Researcher: The target is a bacterial NAD-dependent epimerase/dehydratase family protein, possibly one domain of it: MADIICNRYLVTGGAGFIGSHLCNALLAAGHQVIVLDDLSTGCRSNLDSRVTFYHGSITNPAIIRQAAASVDGIFHLAAILTVS

The starting antibody Fv, numbered sequentially along each chain, is: VH: EVQLQQSGPELVQPGASVKISCKTSGYSITEGQMHWVKQSHGKSLEWIGGIYAGTGDTSYKQSFKDKATLTVDKSSSTAYMELNSLTSEDSAVYYCATQELDYWGQGTLVTVSA VL: DILLTQSPAILSVSPGERVSFSCRASQSIKEGLHWFQQRINGSPRLLIEYISISKSGIPSRFSGSGSGTDFTLTINSVESEDIADYYCQQSKEDPYTFGSGTKLEIK

A model of the two together, with the target as the first chain:
């Protein structure tokens, strides 16, 4: 285990079904949780009130820089659906 | 308890600048975007822009890009908005508000004397 | 910019009546629609976020509904303290925009 005990996590896509369960598990383990989600498939109501929520896209540099600024780890569940 | 305390009313001459402060307490200013909103007398609310205090990144409505400058002093938990080159069109109440617009300052009246 | 059109401009109702405020967006804003109350000489107060989620301390008579481009704030039994201006606001994209407001009057 690289086995850094992380205190602050960013979960992209955290308002979705899988993401919200992950957020709850991290909160139950005593971590701080930050979520970035554009609510395209997720719901704000899926998130615990203890979560710091950023409503936005992972493609927005300013919001992701802010959301990731002081985290110890990132769980990247959000996807960019871009076909060139 | 989250509180946003804004600086007092300003009476200024055309062409001058004004700097409005917004001091936060009970809220980590680095946990999101601080917003600024204009309300002219008898009119709706108009978003000016916001600043992500953790990184310093700003976003402005295009019409305010050359009018407003947003900054933050993290050590004093205070956000600032400077309005330059004031005209009578800038006379309004200006508000600061937290990340999801859920906590608001009391407003700062700016009056630009004709 | 996303235009929010509120109608009507003025609602005049008797105490205890049900009242609904309409907000229509010029394009889909998904869940990014919020409702504010502003009493005379007061700061805006967030009532409902993300269409239908009530903020802590907001009376249960307030509710929000809608989807996509068409949104409604409802007060199911109006009280005199509800006299205020009501605004919708979108957070889907910059610049954030507000509707022009609906004034609630009590007859």
């Amino acid at each position: 285990m690289a086995d850094i005990i992380c205190n602050r996590y960013l979960v992209t896509g955290g308002a979705g079904f899988i993401g919200s369960h992950l957020c709850n598990a991290l909160l139950a383990a005593g971590h701080q949780v930050i979520v970035l989600d554009d609510l395209s498939t997720g719901c704000r109501s899926n998130l615990d009130s203890r979560v710091t929520f950023y409503h936005g896209s992972i493609t927005n540099p300013a919001i992701i820089r802010q959301a990731a600024a002081s985290v110890d780890g990132i769980f990247h569940l959000a996807a960019i659906l871009t076909v060139s | 308890e989250v509180q946003l305390q804004q600086s007092g009313p300003e009476l200024v001459q055309p062409g001058a600048s004004v700097k409005i402060s917004c001091k936060t307490s009970g809220y980590s200013i680095t946990e999101g975007q601080m917003h600024w909103v204009k309300q002219s007398h008898g009119k709706s609310l108009e978003w000016i822009g916001g600043i992500y205090a953790g990184t310093g990144d700003t976003s402005y409505k295009q019409s305010f890009k050359d009018k407003a400058t947003l900054t933050v002093d993290k050590s004093s938990s205070t956000a600032y908005m400077e309005l330059n080159s004031l005209t009578s069109e800038d006379s309004a109440v200006y508000y600061c508000a937290t990340q999801e617009l859920d906590y608001w300052g009391q407003g700062t009246l700016v009056t630009v004397s004709a | 910019d996303i235009l929010l059109t509120q109608s009507p401009a003025i609602l005049s109702v008797s105490p205890g009546e049900r009242v609904s405020f309409s907000c229509r967006a010029s394009q889909s804003i998904k869940e990014g629609l919020h409702w504010f109350q502003q009493r005379i000489n007061g700061s805006p107060r967030l009532l409902i976020e993300y269409i239908s989620i009530s903020k802590s301390g907001i009376p249960s008579r307030f509710s929000g509904s809608g989807s996509g481009t068409d949104f409604t704030l409802t007060i199911n039994s109006v009280e005199s303290e509800d006299i205020a201006d009501y605004y919708c606001q979108q957070s889907k994209e910059d610049p954030y925009t507000f509707g022009s407001g609906t004034k609630l009057e009590i007859k």

Modeller: Every structure and outcome here is computed, and none is measured in an assay.

Researcher: Heavy Y52 rests against target Y54, A62, I63 and Q66. Does heavy Y52F reduce affinity?

Modeller: No, predicted affinity seems steady. Phenylalanine keeps those contacts, suggesting the hydroxyl is dispensable, though heavy G32 loses its backbone hydrogen bond to target Y54. The start remains the working design.

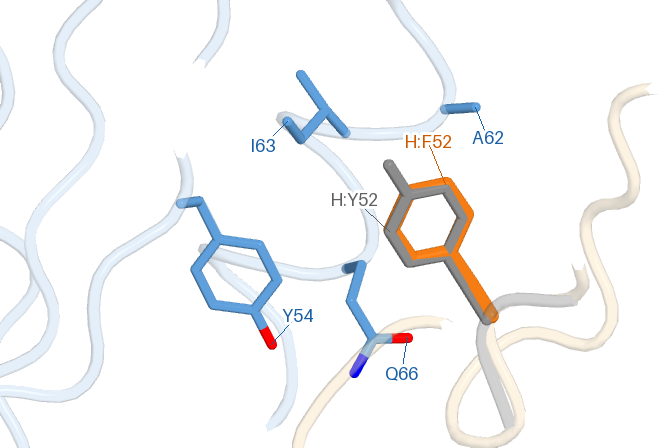
Heavy Y52F, old side chain gray and new orange, with target Y54, A62, I63 and Q66 in blue. Each close-up shows one of several predicted models, with close polar atoms joined by dashes; the text counts only contacts that most of the models share.

Researcher: How does heavy G32V+Y52W with light K92S affect the bound state? Both heavy positions meet target Y54, while light K92 grazes target H55.

Modeller: It is predicted to be destabilised. No reliable pose emerges, so contacts cannot explain why.

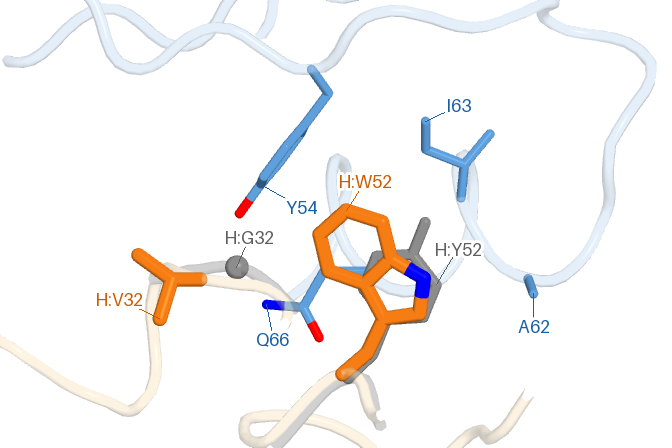
Heavy G32V+Y52W beside target Y54, A62, I63 and Q66.

Researcher: Light Y50 lies against target L39, R44, F53 and H55, and light E49 brushes that arginine. Is heavy G32H with light E49Y+Y50D a gain or a loss?

Modeller: A large predicted loss, with no dependable pose. Trading a well-packed ring for a short acid may contribute.

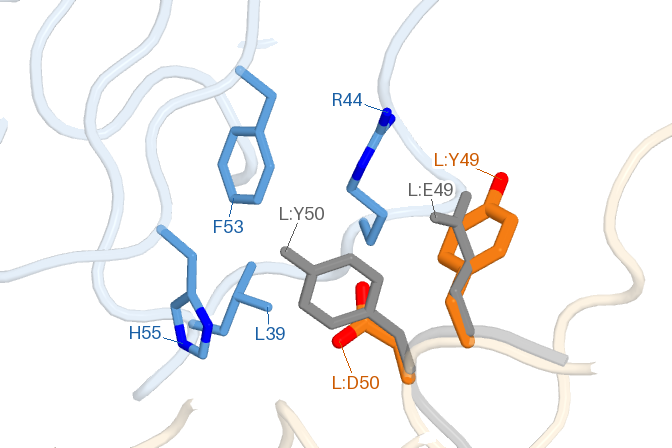
Light E49Y+Y50D overlaid on the earlier pose, with target L39, R44, F53 and H55.

Researcher: What's the verdict on heavy G32A+Y52N with light Y50A, replacing that same glycine and both contacting tyrosines?

Modeller: Unfavorable: much weaker predicted binding. The pose is uncertain, but two missing rings probably mean less buried surface.

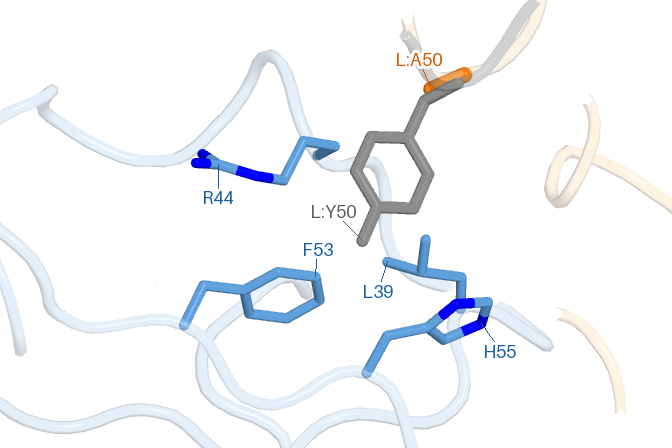
Light Y50A overlaid on the earlier pose, with target L39, R44, F53 and H55.

Researcher: Heavy G54's backbone hydrogen-bonds to target Q66, and heavy D57 forms a salt bridge with target R65. Would heavy G54H+D57G with light E49N+Y50N disrupt binding?

Modeller: Yes, modelled binding is severely disrupted, with no trustworthy pose. Removing the charge pair and the ring could both matter.

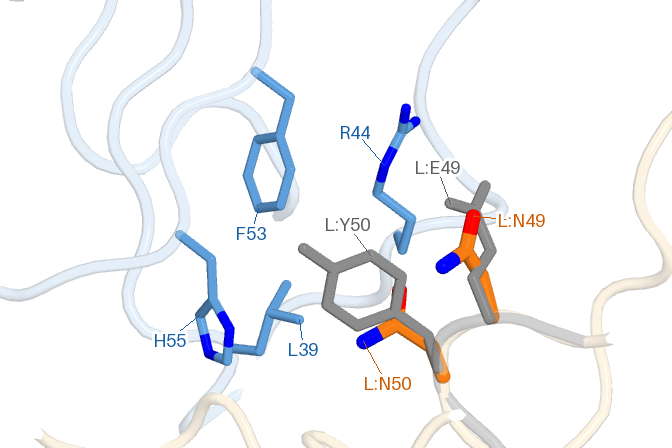
Light E49N+Y50N overlaid on the earlier pose, with target L39, R44, F53 and H55.

Researcher: Heavy Q99 hydrogen-bonds to target F53's backbone and touches target Y54; heavy E100 skims target R44 and F53. Does heavy Y52L+G54N+Q99Y+E100V reduce affinity?

Modeller: Yes, predicted affinity falls sharply. The candidate cannot be placed reliably, leaving the cause open.

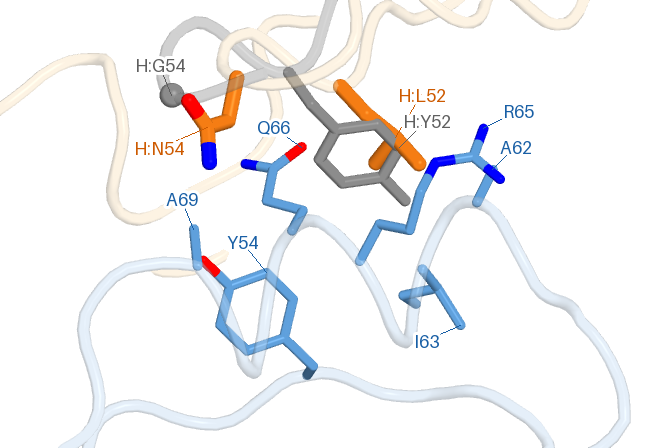
Heavy Y52L+G54N near target Y54, A62, I63 and Q66.

Researcher: Heavy E31 forms a salt bridge with target R8. What does heavy E31Q+Y52W+Q99V do to the bound state?

Modeller: The modelled complex is destabilised and its geometry uncertain. Neutralising the acid is one possible cause. The working design is still the start.

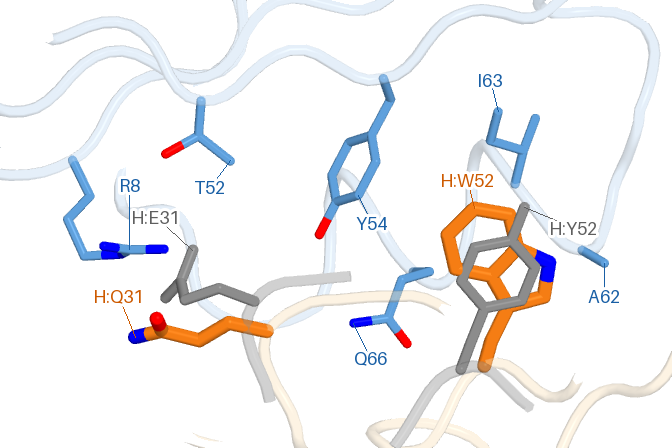
Heavy E31Q+Y52W near target R8, T52, Y54 and Q66.

Researcher: Light E31 touches target C43. Would light E31Q, with heavy Y52F+G54A beside target Q66, be a gain or a loss?

Modeller: A predicted gain, and this becomes the working design. Light Q31 meets target L39 and hydrogen-bonds to target G42's backbone. Heavy A54 keeps the bond to target Q66, heavy F52 leaves target Y54, and the backbone bond to that tyrosine passes from heavy G32 to E31. Since heavy Y52F alone is neutral, the other changes probably contribute, perhaps because glutamine can donate hydrogen bonds where glutamate cannot.

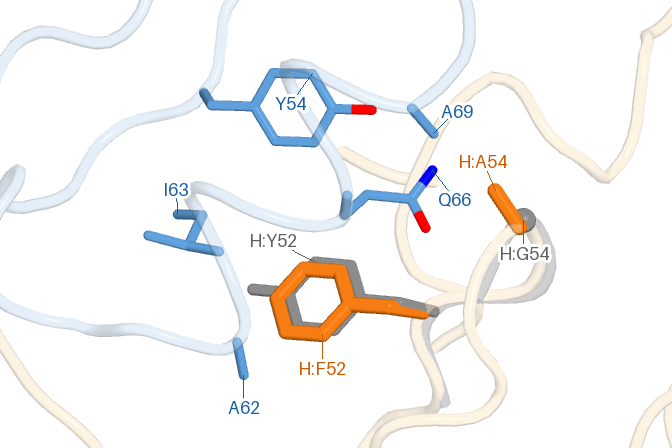
Heavy Y52F+G54A near target Y54, A62, I63 and Q66.

Researcher: Heavy F52 touches target A62, I63 and Q66, heavy E100 now pairs with target R44, and light S54 has no lasting contact. Your verdict on heavy F52Y+E100N with light S54P?

Modeller: Indifferent: no real change in predicted binding, so the working design stays. Tyrosine keeps the same neighbours, light P54 gains none, and heavy N100 only grazes target F53. The lost salt bridge may be dispensable.

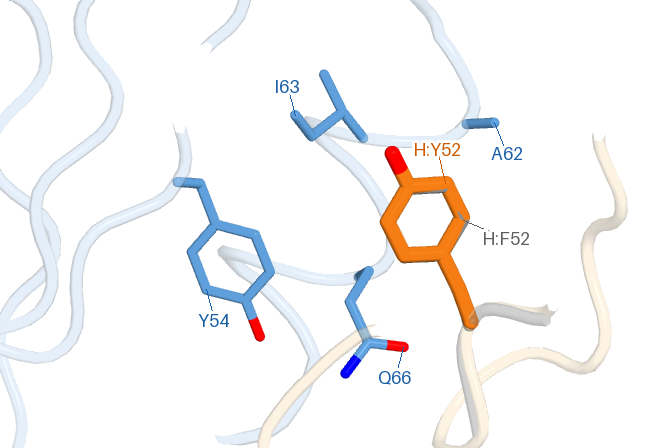
Heavy F52Y beside target Y54, A62, I63 and Q66.

Researcher: Light I53 sits against target R44 and S45, and light S91 hydrogen-bonds to target H55. Would heavy F52V with light I53H+S91M disrupt binding?

Modeller: Yes, predicted binding suffers badly. No credible pose remains; losing the ring and the serine hydroxyl may both hurt.

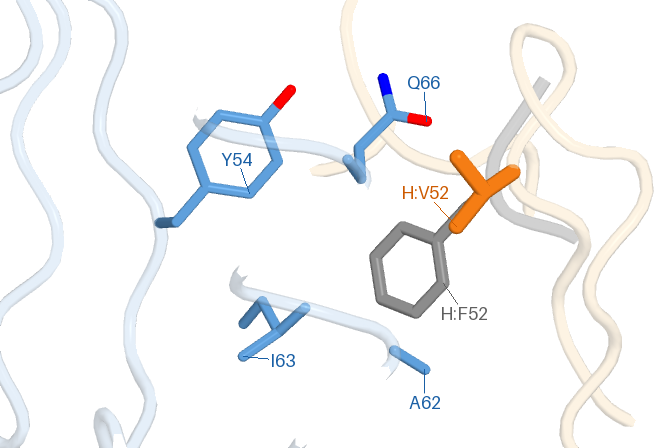
Heavy F52V overlaid on the earlier pose, with target Y54, A62, I63 and Q66.

Researcher: Does heavy Q99L with light Q31V+Y50H reduce affinity? The glutamines bond to the target backbone at F53 and G42, and the tyrosine covers the patch around target L39.

Modeller: Yes, computed affinity drops steeply. The pose is unresolved, but leucine and valine side chains cannot supply hydrogen bonds, which may matter.

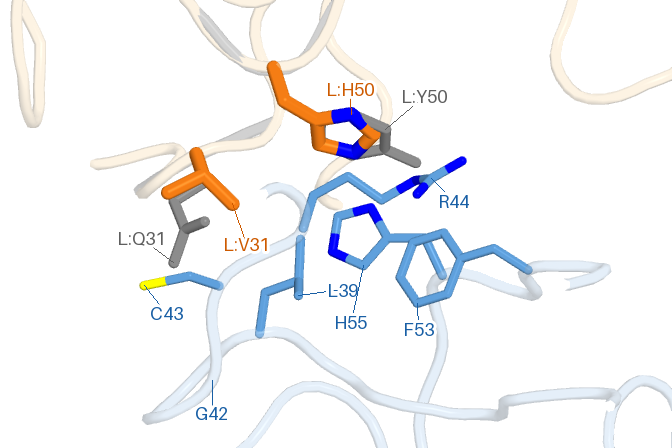
Light Q31V+Y50H overlaid on the earlier pose, with target L39, G42, R44 and F53.

Researcher: Light S91 bonds to target H55 through both backbone and side chain. How would you characterise light S91D?

Modeller: The bound state is predicted to be stabilised, and the change joins the working design. Aspartate hydrogen-bonds to target H55 and nestles against it, though the backbone bond goes. A carboxylate is plausibly a better acceptor for histidine than a hydroxyl.

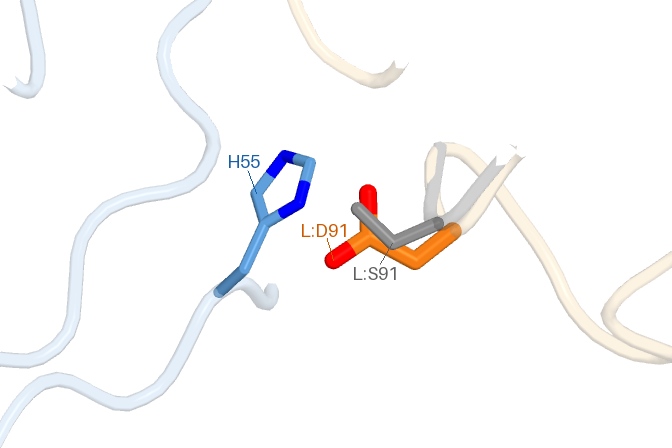
Light S91D beside target H55.

Researcher: Heavy A53 grazes target Q66, heavy T55 touches target R65, heavy Q99 meets target F53 and Y54, and light K30 brushes target S40. Is heavy A53P+T55I+Q99N with light K30R a gain or a loss?

Modeller: A predicted gain, and all four are carried forward. Heavy I55 spreads across target A62, R65 and Q66, while light R30 bonds to target D38's backbone and leans on target S40. Heavy N99 retains only the bond to target F53, and heavy P53 stays peripheral. Elsewhere, heavy E31 and G32 bond to target T52 and Y54 respectively, and heavy E100 meets target F53. Broader helix coverage and arginine's reach may help, but neither is isolated.

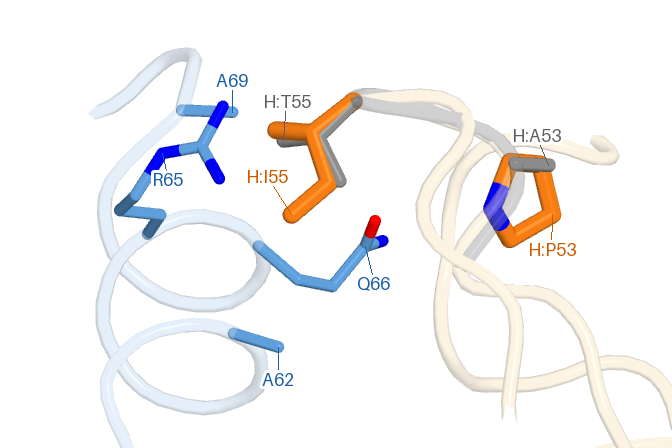
Heavy A53P+T55I beside target A62, R65, Q66 and A69.

Researcher: Heavy A54, I55 and D57 line that target helix, and light G32 skims target H55. What's the verdict on heavy A54L+I55N+D57S with light G32I?

Modeller: Unfavorable: far weaker predicted binding. Heavy L54 adds packing against target Q66, heavy N55 bonds to target A62's backbone, and light I32 meets target L39 and H55. These apparently cannot offset losses that include heavy I55's packing and the salt bridge to target R65.

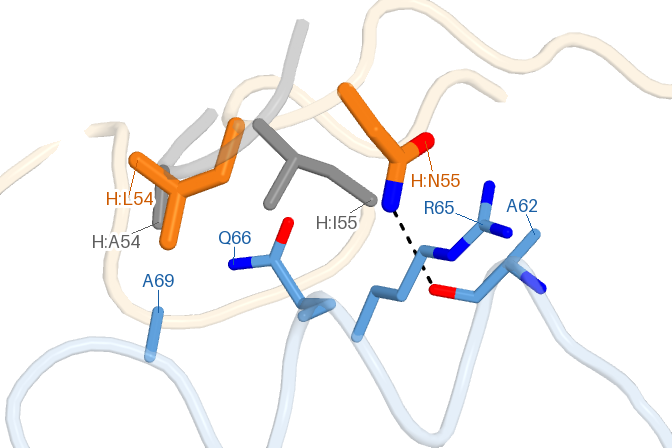
Heavy A54L+I55N beside target A62, R65, Q66 and A69.

Researcher: Light D91 bonds to and presses against target H55. Would light D91S disrupt binding?

Modeller: Yes, modelled binding weakens, so aspartate stays. Serine keeps a hydrogen bond but loses the packing, suggesting that fit or charge matters too.

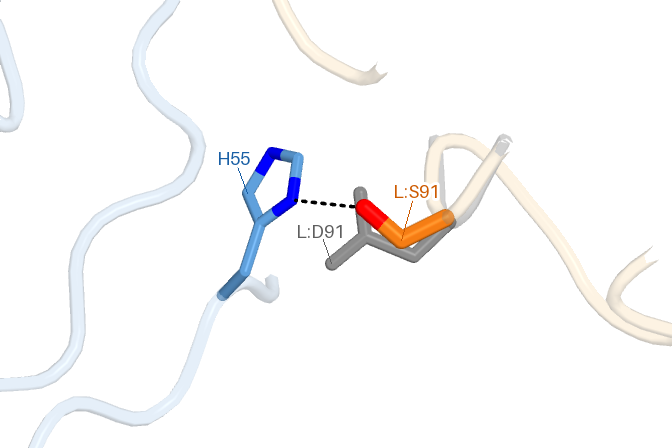
Light D91S beside target H55.

Researcher: Light Y50 still spans target L39, R44, F53 and H55. Does light Y50N alone reduce affinity?

Modeller: Yes, predicted affinity decreases. Asparagine touches only target R44, and its new hydrogen bond there seems a poor exchange for the ring's broad coverage.

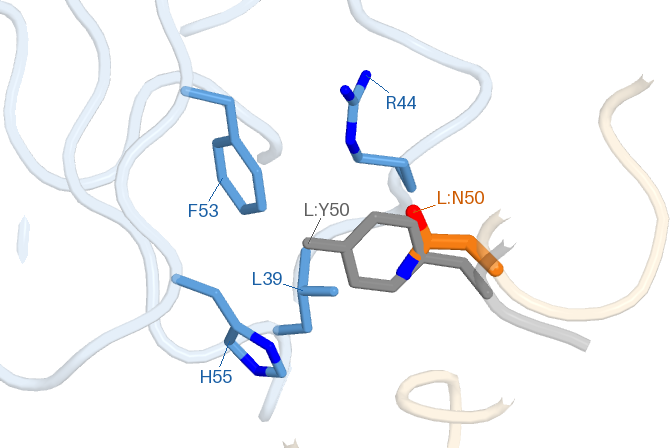
Light Y50N beside target L39, R44, F53 and H55.

Researcher: Heavy G32 and N99 bond to target Y54 and F53 respectively, and heavy P53 brushes target Q66. How does heavy G32W+P53Y+N99L affect the bound state?

Modeller: It is predicted to be greatly destabilised. Heavy W32 meets target T52, heavy Y53 remains marginal, and heavy L99 has no lasting contact. Both hydrogen bonds vanish, as do heavy E100's contacts and heavy E31's bond to target T52. The added bulk may displace these loops from the target strand.

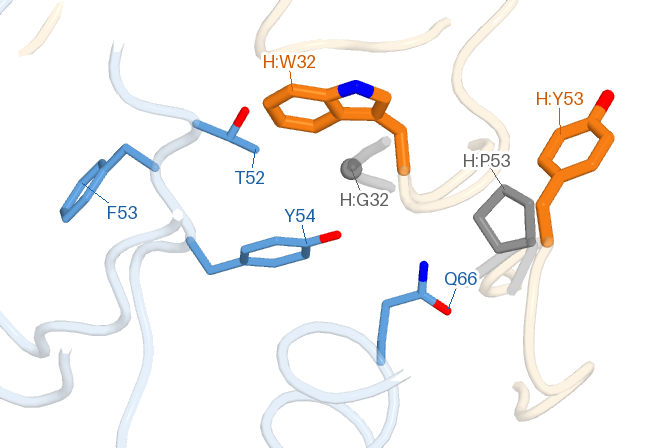
Heavy G32W+P53Y beside target T52, F53, Y54 and Q66.

Researcher: Which design comes out best overall?

Modeller: The one carrying heavy Y52F+A53P+G54A+T55I+Q99N and light K30R+E31Q+S91D. It is predicted to bind far better than the start, with moderate confidence in its interface: VH: EVQLQQSGPELVQPGASVKISCKTSGYSITEGQMHWVKQSHGKSLEWIGGIFPAIGDTSYKQSFKDKATLTVDKSSSTAYMELNSLTSEDSAVYYCATNELDYWGQGTLVTVSA VL: DILLTQSPAILSVSPGERVSFSCRASQSIRQGLHWFQQRINGSPRLLIEYISISKSGIPSRFSGSGSGTDFTLTINSVESEDIADYYCQQDKEDPYTFGSGTKLEIK

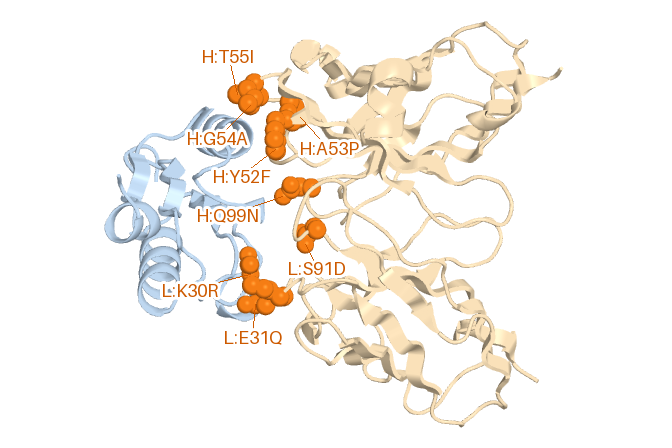
The final complex, target pale blue and binder pale orange, with side chains that differ from the start as orange spheres.

Researcher: What does this target want from a binder?

Modeller: The predictions most clearly favor tyrosine at light 50, covering target L39, R44, F53 and H55, and aspartate at light 91, facing target H55. At heavy 52, phenylalanine and tyrosine serve about equally against the target helix.

Grouped changes give less certain support for isoleucine at heavy 55, acids at heavy 31 and 57 opposite target R8 and R65, and side chains that bond to the target backbone: an amide at heavy 99, arginine at light 30 and glutamine at light 31.

The predictions also favor keeping heavy 32 as glycine and heavy 54 small. They argue against shrinking either aromatic ring or making heavy 99 hydrophobic, although among these warnings only the one for light 50 has a single change behind it.